Target, an acylphosphatase from Oceanospirillales: MSKVCRKAIVRGKVQGVWYRASTRQRAEALEVNGWAKNCADGSVEVMMCGEESAVTRLTDWLYEGPPLAVVEAIDIEELPCAHLTGFFTQ

Starting design, a 65-residue minibinder: DLIRRALAIAIRKLINGEISQEELDDIIDAAENQGSKYADEIVKEINYAGPKSEEDTKKILEKYA

Predicted complex (target, then binder):
Amino acid sequence: MSKVCRKAIVRGKVQGVWYRASTRQRAEALEVNGWAKNCADGSVEVMMCGEESAVTRLTDWLYEGPPLAVVEAIDIEELPCAHLTGFFTQ
Amino acid sequence: DLIRRALAIAIRKLINGEISQEELDDIIDAAENQGSKYADEIVKEINYAGPKSEEDTKKILEKYA
């Protein structure tokens, strides 16, 4: 088992639909640390650090999102592991 | 408490068309960052109910107003 860090830029109708809050709830259940932030260009930026399987499961859910979200694209970047505690929204 | 009352006011404003769903999303985000479990409960209910429109979302939120 290994820890990984992943950043996702989620594009589509993803702001104003509780995407950040829903991601936080899923991340907490999966014990994934990081953050979700609304970006000025309308995207949501998600940082995910945790066990590889948990981060992969959260990543898979990002393509679905909450009920009103319309996810059109996700750009993913793998990152060196960071020491993050908890999951926050911005 | 104060956060719960502020959320009820914001939800009434959404229902009345005084703020947008994007604005309520930001208000809920701020409440969650202050540790509000009430805000967490609201989001869980929306996700469980699975509304297909902003109008259906408002119907779900009426009980919190």
């Amino acid at each position: 088992m290994s820890k990984v860090c992943r950043k996702a830029i989620v594009r589509g109708k993803v702001q104003g639909v509780w995407y950040r809050a829903s991601t936080r709830q899923r991340a907490e259940a999966l014990e994934v640390n990081g953050w979700a932030k609304n970006c000025a260009d309308g995207s949501v930026e998600v940082m995910m650090c945790g066990e590889e399987s948990a981060v992969t499961r959260l990543t898979d859910w990002l393509y679905e999102g909450p009920p009103l979200a319309v996810v059109e694209a996700i750009d993913i970047e793998e990152l060196p592991c960071a020491h993050l505690t908890g999951f926050f929204t911005q | 408490d104060l956060i719960r009352r502020a959320l009820a006011i914001a939800i009434r404003k959404l229902i009345n068309g005084e703020i947008s769903q994007e604005e309520l999303d930001d208000i809920i985000d701020a409440a969650e960052n202050q540790g509000s479990k009430y805000a967490d409960e609201i989001v869980k209910e929306i996700n469980y109910a699975g509304p297909k429109s902003e109008e259906d979302t408002k119907k779900i939120l009426e009980k919190y107003a």

The site centres on the target's Trp18, a loop residue surrounded by binder Gln21, Leu24, Asp25 and Ile28 (helix 2), Val43 and Ile46 (helix 3), and Thr57 (helix 4). Beside it, target Arg20 forms salt bridges with binder Asp25, Asp26 and Asp29. All structures and binding effects here are computed, and none is measured.

## Trial 1

E32W with T57F gives a large predicted loss. Binder Glu32 on helix 2 only grazes the target, while Thr57 rests against target Trp18. The two aromatic replacements may crowd the interface, but the variant has no reliable pose to inspect.

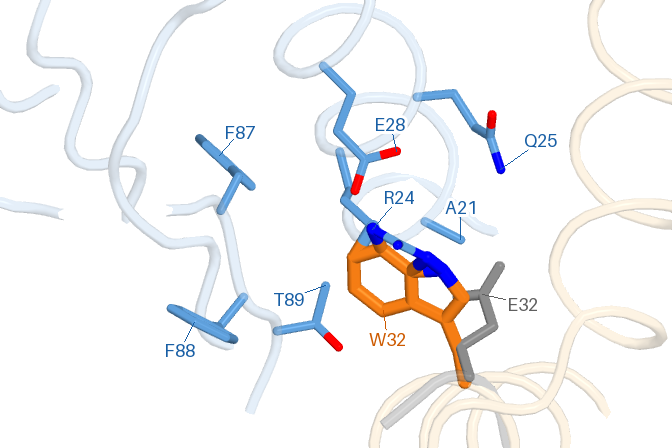
E32W near target Ala21, Arg24 and Gln25, with the old side chain gray, the new one orange and target residues blue. Only one of the repeated predictions is pictured each time, with dashes for its possible hydrogen bonds; some don't hold up in repeat predictions, and the text doesn't count them.

## Trial 2

I46F and N47D bring a large predicted loss, with no dependable binding geometry. On helix 3, one edit enlarges a side chain touching target Trp18, and the other puts a charge on the hydrogen-bond partner of target Ser22. Either could be responsible.

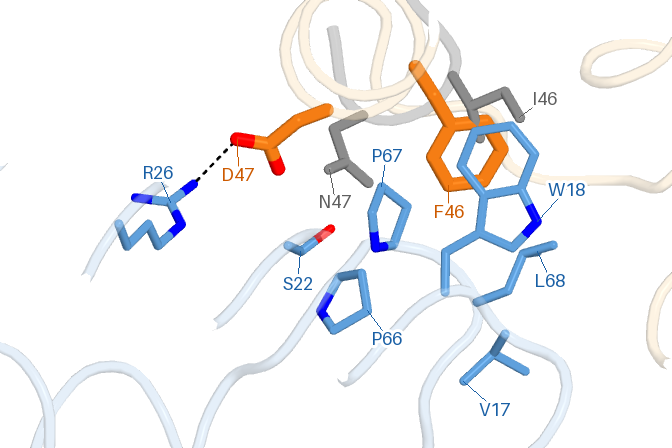
I46F and N47D with target Trp18, Ser22 and Pro67.

## Trial 3

For Q21L with V43L, the predicted loss is large and the pose uncertain. Leucine cannot replace binder Gln21's hydrogen bond to the target's Gly16 backbone. It may also fit poorly where Val43 meets target Trp18, Ala21 and Gln25.

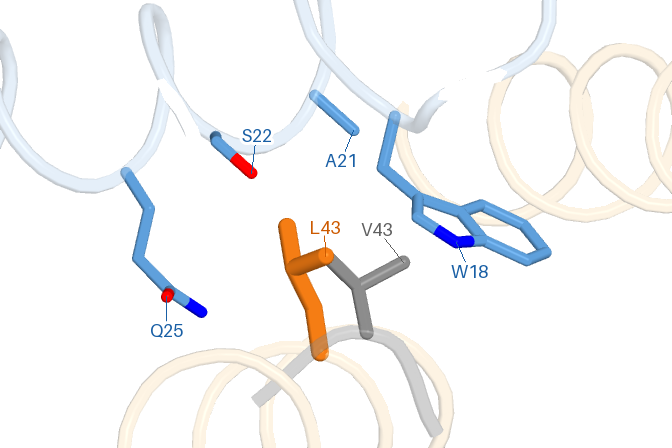
V43L among target Trp18, Ala21 and Gln25.

## Trial 4

D25N plus V43Y produces a large predicted loss, and the binder cannot be placed reliably. Asparagine lacks the charge for a salt bridge to target Arg20, while tyrosine may overfill the valine's space.

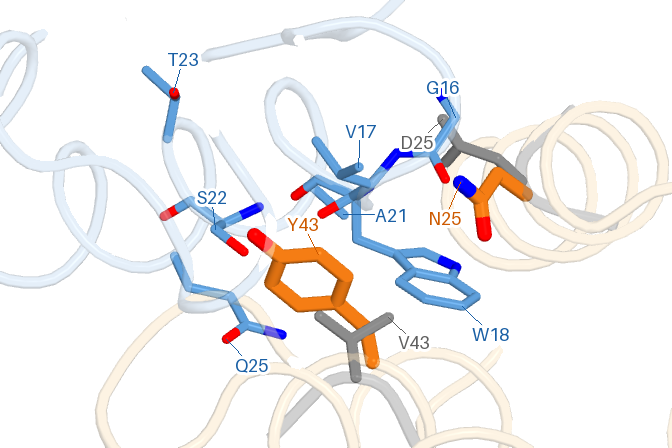
D25N and V43Y overlaid on the earlier design's pose, near target Gly16, Trp18 and Gln25.

## Trial 5

D25S, E32L and Y38F together give a predicted loss. Binder Ser25 still touches target Trp18 but gives up the Gly16 hydrogen bond and Arg20 salt bridge. That probably outweighs the new packing of binder Leu32 against target Ala21 and Arg24. Position 38 on helix 3 stays out of steady contact.

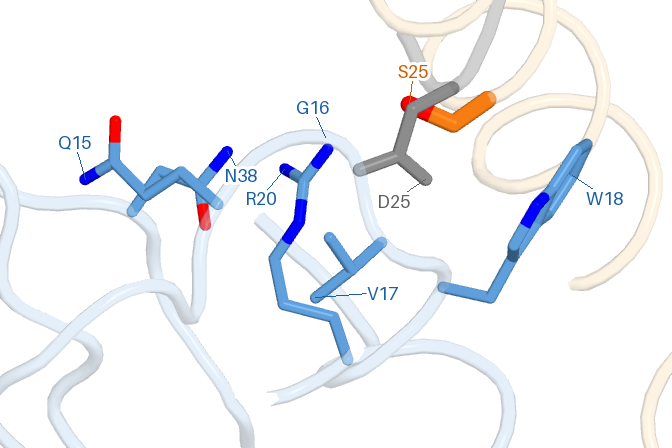
D25S beside target Gly16, Trp18 and Arg20.

## Trial 6

L14F with D40A yields a predicted gain, and both edits enter the running best. Position 14 on helix 1 has no lasting target contact, and Ala40 on helix 3 keeps its backbone hydrogen bond to target Gln25. Elsewhere, binder Asp25 adds hydrogen bonds to the target's Val17 and Trp18 backbone, and binder Pro51 reaches target Leu68. The benefit may be indirect, and neither edit can be credited alone.

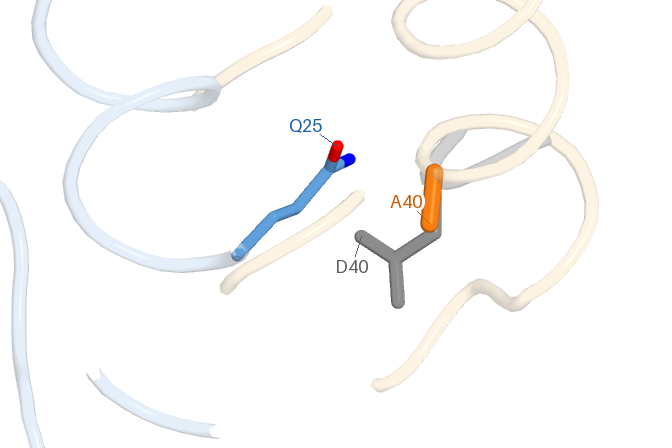
D40A next to target Gln25.

## Trial 7

I28Y and K44S result in a predicted loss. Binder Tyr28 still meets target Trp18, while position 44 on helix 3 trades packing against target Gln25 for a hydrogen bond. The short serine may cover that surface less well than lysine.

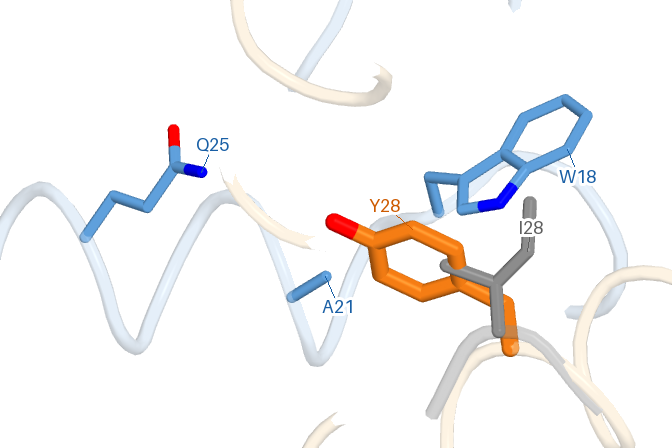
I28Y with target Trp18, Ala21 and Gln25.

## Trial 8

K52N with T57F leads to a large predicted loss and an unresolved pose. Binder Lys52, in a loop, only brushes target Leu68. This second loss involving T57F suggests limited room beside target Trp18, though neither trial isolates it.

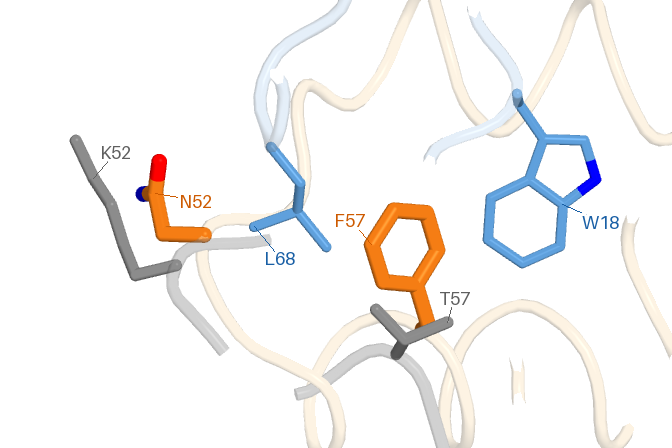
K52N and T57F near target Trp18 and Leu68.

## Trial 9

Combining E22D, D29M and N47F gives a large predicted loss, with no trustworthy pose. The edits shorten a helix 2 side chain touching target Gly16 and remove polar partners of target Arg20, Thr89 and Ser22. Hydrophobic replacements plausibly leave those groups unsatisfied.

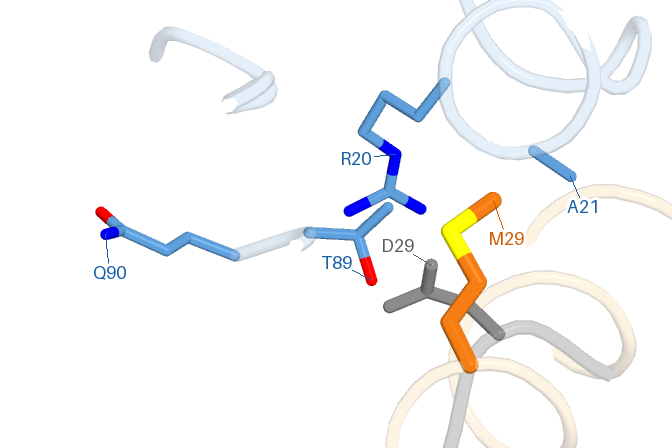
D29M beside target Arg20 and Thr89.

## Trial 10

E32Q and K44H show a large predicted loss. Binder Gln32 engages target Arg24, but His44 nearly loses touch with target Gln25, and binder Asn47 leaves target Pro67. As in trial 7, giving up the lysine's packing may contribute.

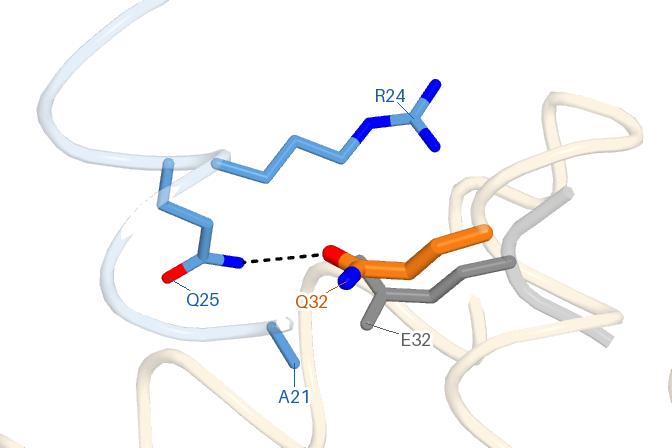
E32Q with target Ala21, Arg24 and Gln25.

## Trial 11

With D26N and T57Q, the predicted loss is large. The salt bridge from position 26 to target Arg20 becomes a hydrogen bond, probably a weaker attraction. Binder Gln57 still touches target Trp18, but the binder loses packing against target Gln25, Pro67 and Leu68, suggesting a shifted fit.

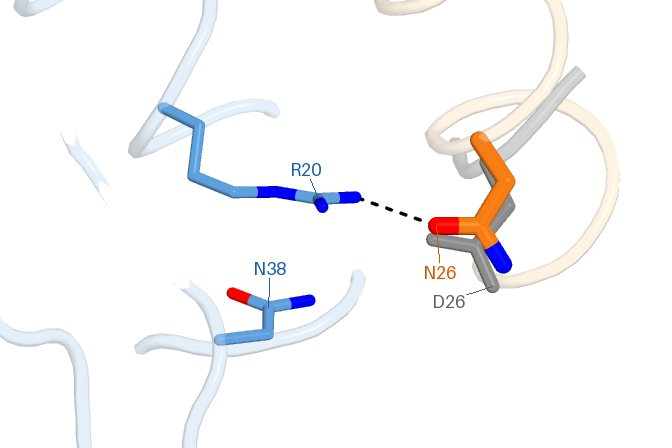
D26N near target Arg20 and Asn38.

## Trial 12

N33D plus A40L causes a large predicted loss, and no convincing pose emerges. Binder Asn33 on helix 2 hydrogen-bonds to target Arg24 and Thr89, including the latter's backbone. Aspartate lacks the amide's donor group, which may break this network, though leucine's bulk at position 40 could also matter.

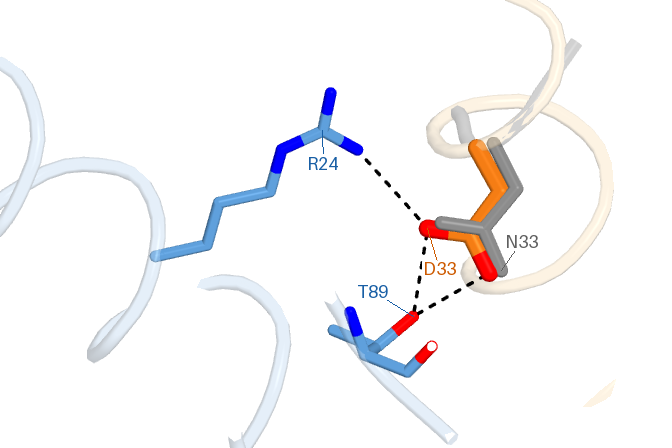
N33D with target Arg24 and Thr89.

## Trial 13

E32L and K59R deliver a predicted gain and join the running best. Where glutamate made only glancing contact, binder Leu32 lies against target Ala21 and forms a backbone hydrogen bond to target Arg24. Position 59 on helix 4 makes no stable contact. A nonpolar partner for alanine is a plausible benefit, although E32L is not tested alone and was also part of the loss in trial 5.

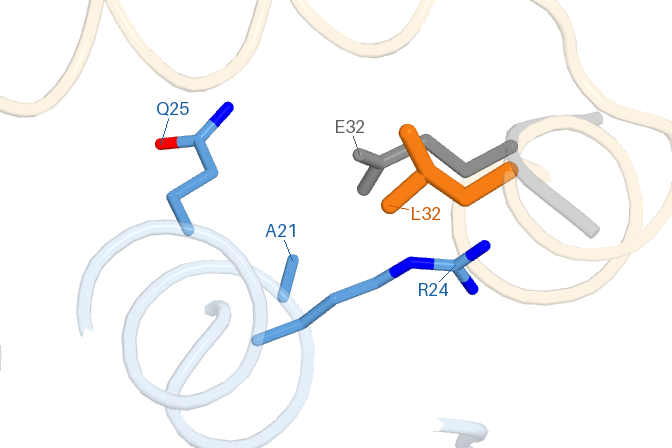
E32L beside target Ala21, Arg24 and Gln25.

## Trial 14

D25E with D26K incurs a large predicted loss. Binder Glu25 still hydrogen-bonds to the target's loop backbone, but both edited positions lose their salt bridges to target Arg20. Binder Lys26 finds no steady partner, and its positive charge may repel the arginine.

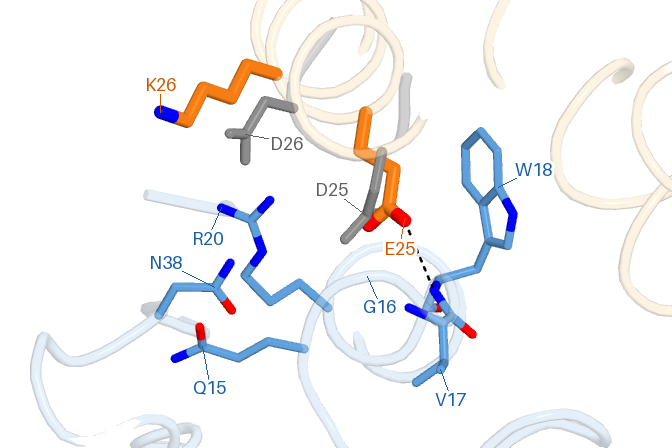
D25E and D26K near target Gly16, Trp18 and Arg20.

## Trial 15

N33T and I46Q give a large predicted loss and leave the binder's placement in doubt. Threonine may be too short to bridge target Arg24 and Thr89, while glutamine brings a polar amide into the nonpolar packing around target Trp18.

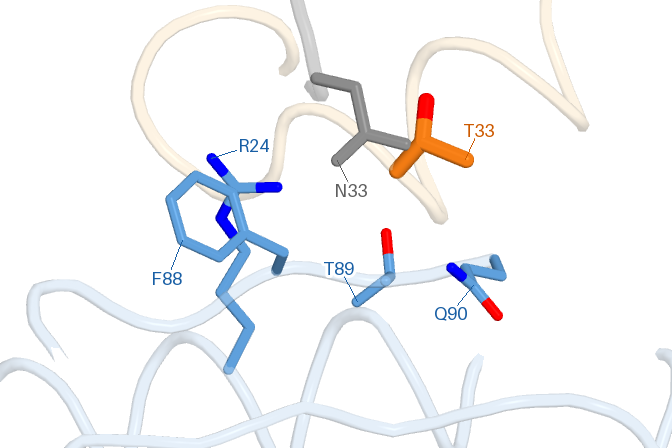
N33T overlaid on the earlier design's pose, near target Arg24, Phe88 and Thr89.

## Trial 16

Q21M, G50K and I60A produce a predicted gain, so the running best takes all three. Binder Met21 gives up the hydrogen bond to target Gly16 but touches both Trp18 and Leu68 of the target. Binder Lys50, in a loop, only skims target Pro67, and Ala60 on helix 4 has no steady contact. Flexible methionine spanning two hydrophobic residues may explain the gain, but its share cannot be separated.

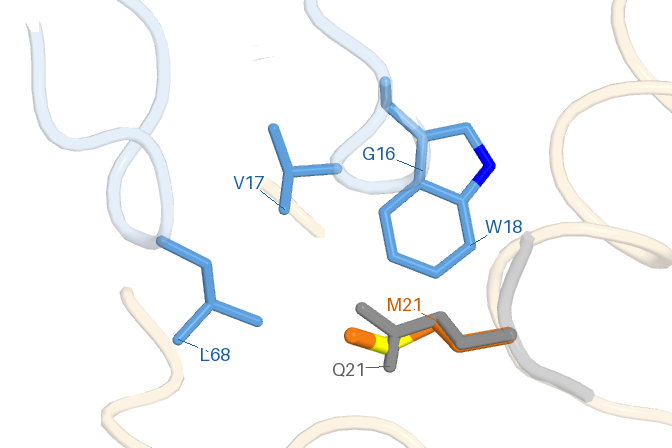
Q21M with target Gly16, Trp18 and Leu68.

## Trial 17

M21Q, D25A and I28V amount to a large predicted loss. Binder Gln21 regains its bond to target Gly16 but leaves Leu68, and all three positions still touch target Trp18. Binder Ala25 loses the aspartate's links to target Gly16 and Arg20, a likely cost, while binder Asp29 drops its hydrogen bond to target Thr89.

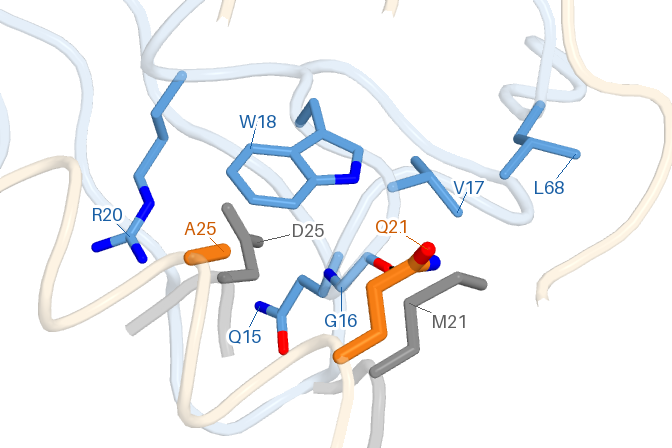
M21Q and D25A among target Gly16, Trp18, Arg20 and Leu68.

## Trial 18

For D29A, A40N and P51G, the result is a predicted loss. Binder Ala29 forfeits the salt bridge to target Arg20, and Gly51 in the loop keeps little of proline's contact with target Pro67 and Leu68. An added hydrogen bond from binder Asn40 to target Gln25 apparently does not compensate.

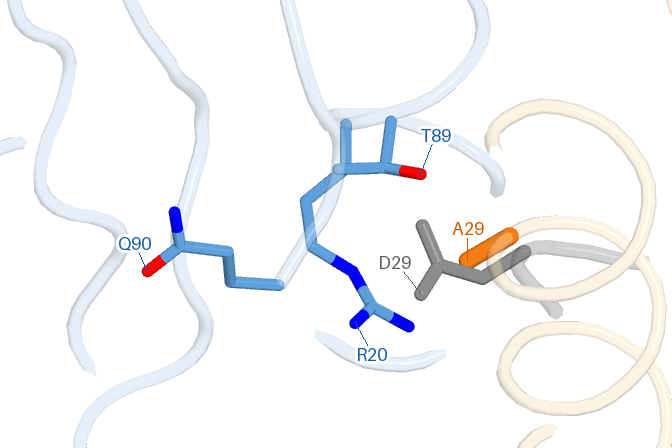
D29A near target Arg20, Thr89 and Gln90.

## Trial 19

L24R, D25E and N47L bring a large predicted loss, without a credible pose. The edits put a charge beside target Trp18, lengthen an acid paired with target Arg20 and remove the amide bonded to target Ser22. Any of these could contribute.

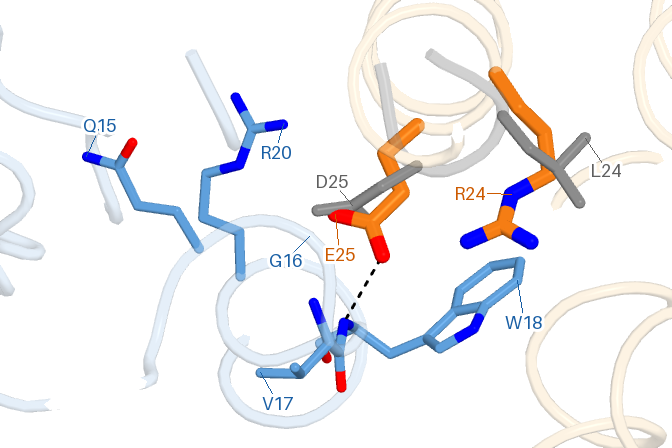
L24R and D25E with target Gly16, Trp18 and Arg20.

## The final design

The overall best comes from trial 16. It carries L14F, Q21M, E32L, D40A, G50K, K59R and I60A, and shows a large predicted gain over the start.

Final sequence: DLIRRALAIAIRKFINGEISMEELDDIIDAALNQGSKYAAEIVKEINYAKPKSEEDTKRALEKYA

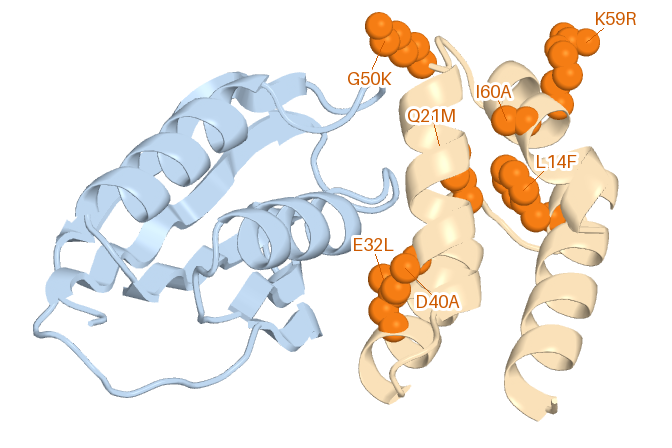
The final complex, with the target pale blue, the binder pale orange and side chains that differ from the start as orange spheres.

## What this target wants

The predictions favor a mostly nonpolar, nonaromatic cradle for target Trp18, built from binder Met21, Leu24, Ile28, Ile46 and Thr57. Packing continues with binder Leu32 and Val43 against target Ala21, binder Lys44 along target Gln25, and binder Pro51 against target Pro67 and Leu68. Alanine suffices at position 40, which bonds through its backbone.

They also favor aspartates at binder positions 25, 26 and 29 around target Arg20. Position 25 appears to need both the charge and the short length, since every variant replacing it fares worse, even with glutamate. Asparagines at 33 and 47 supply hydrogen bonds to target Arg24, Thr89 and Ser22.

The changes to avoid are neutralizing or reversing the acidic cluster, replacing those asparagines, and adding aromatic bulk or polar groups around target Trp18. Because every trial combines edits, these preferences for single positions remain inferences.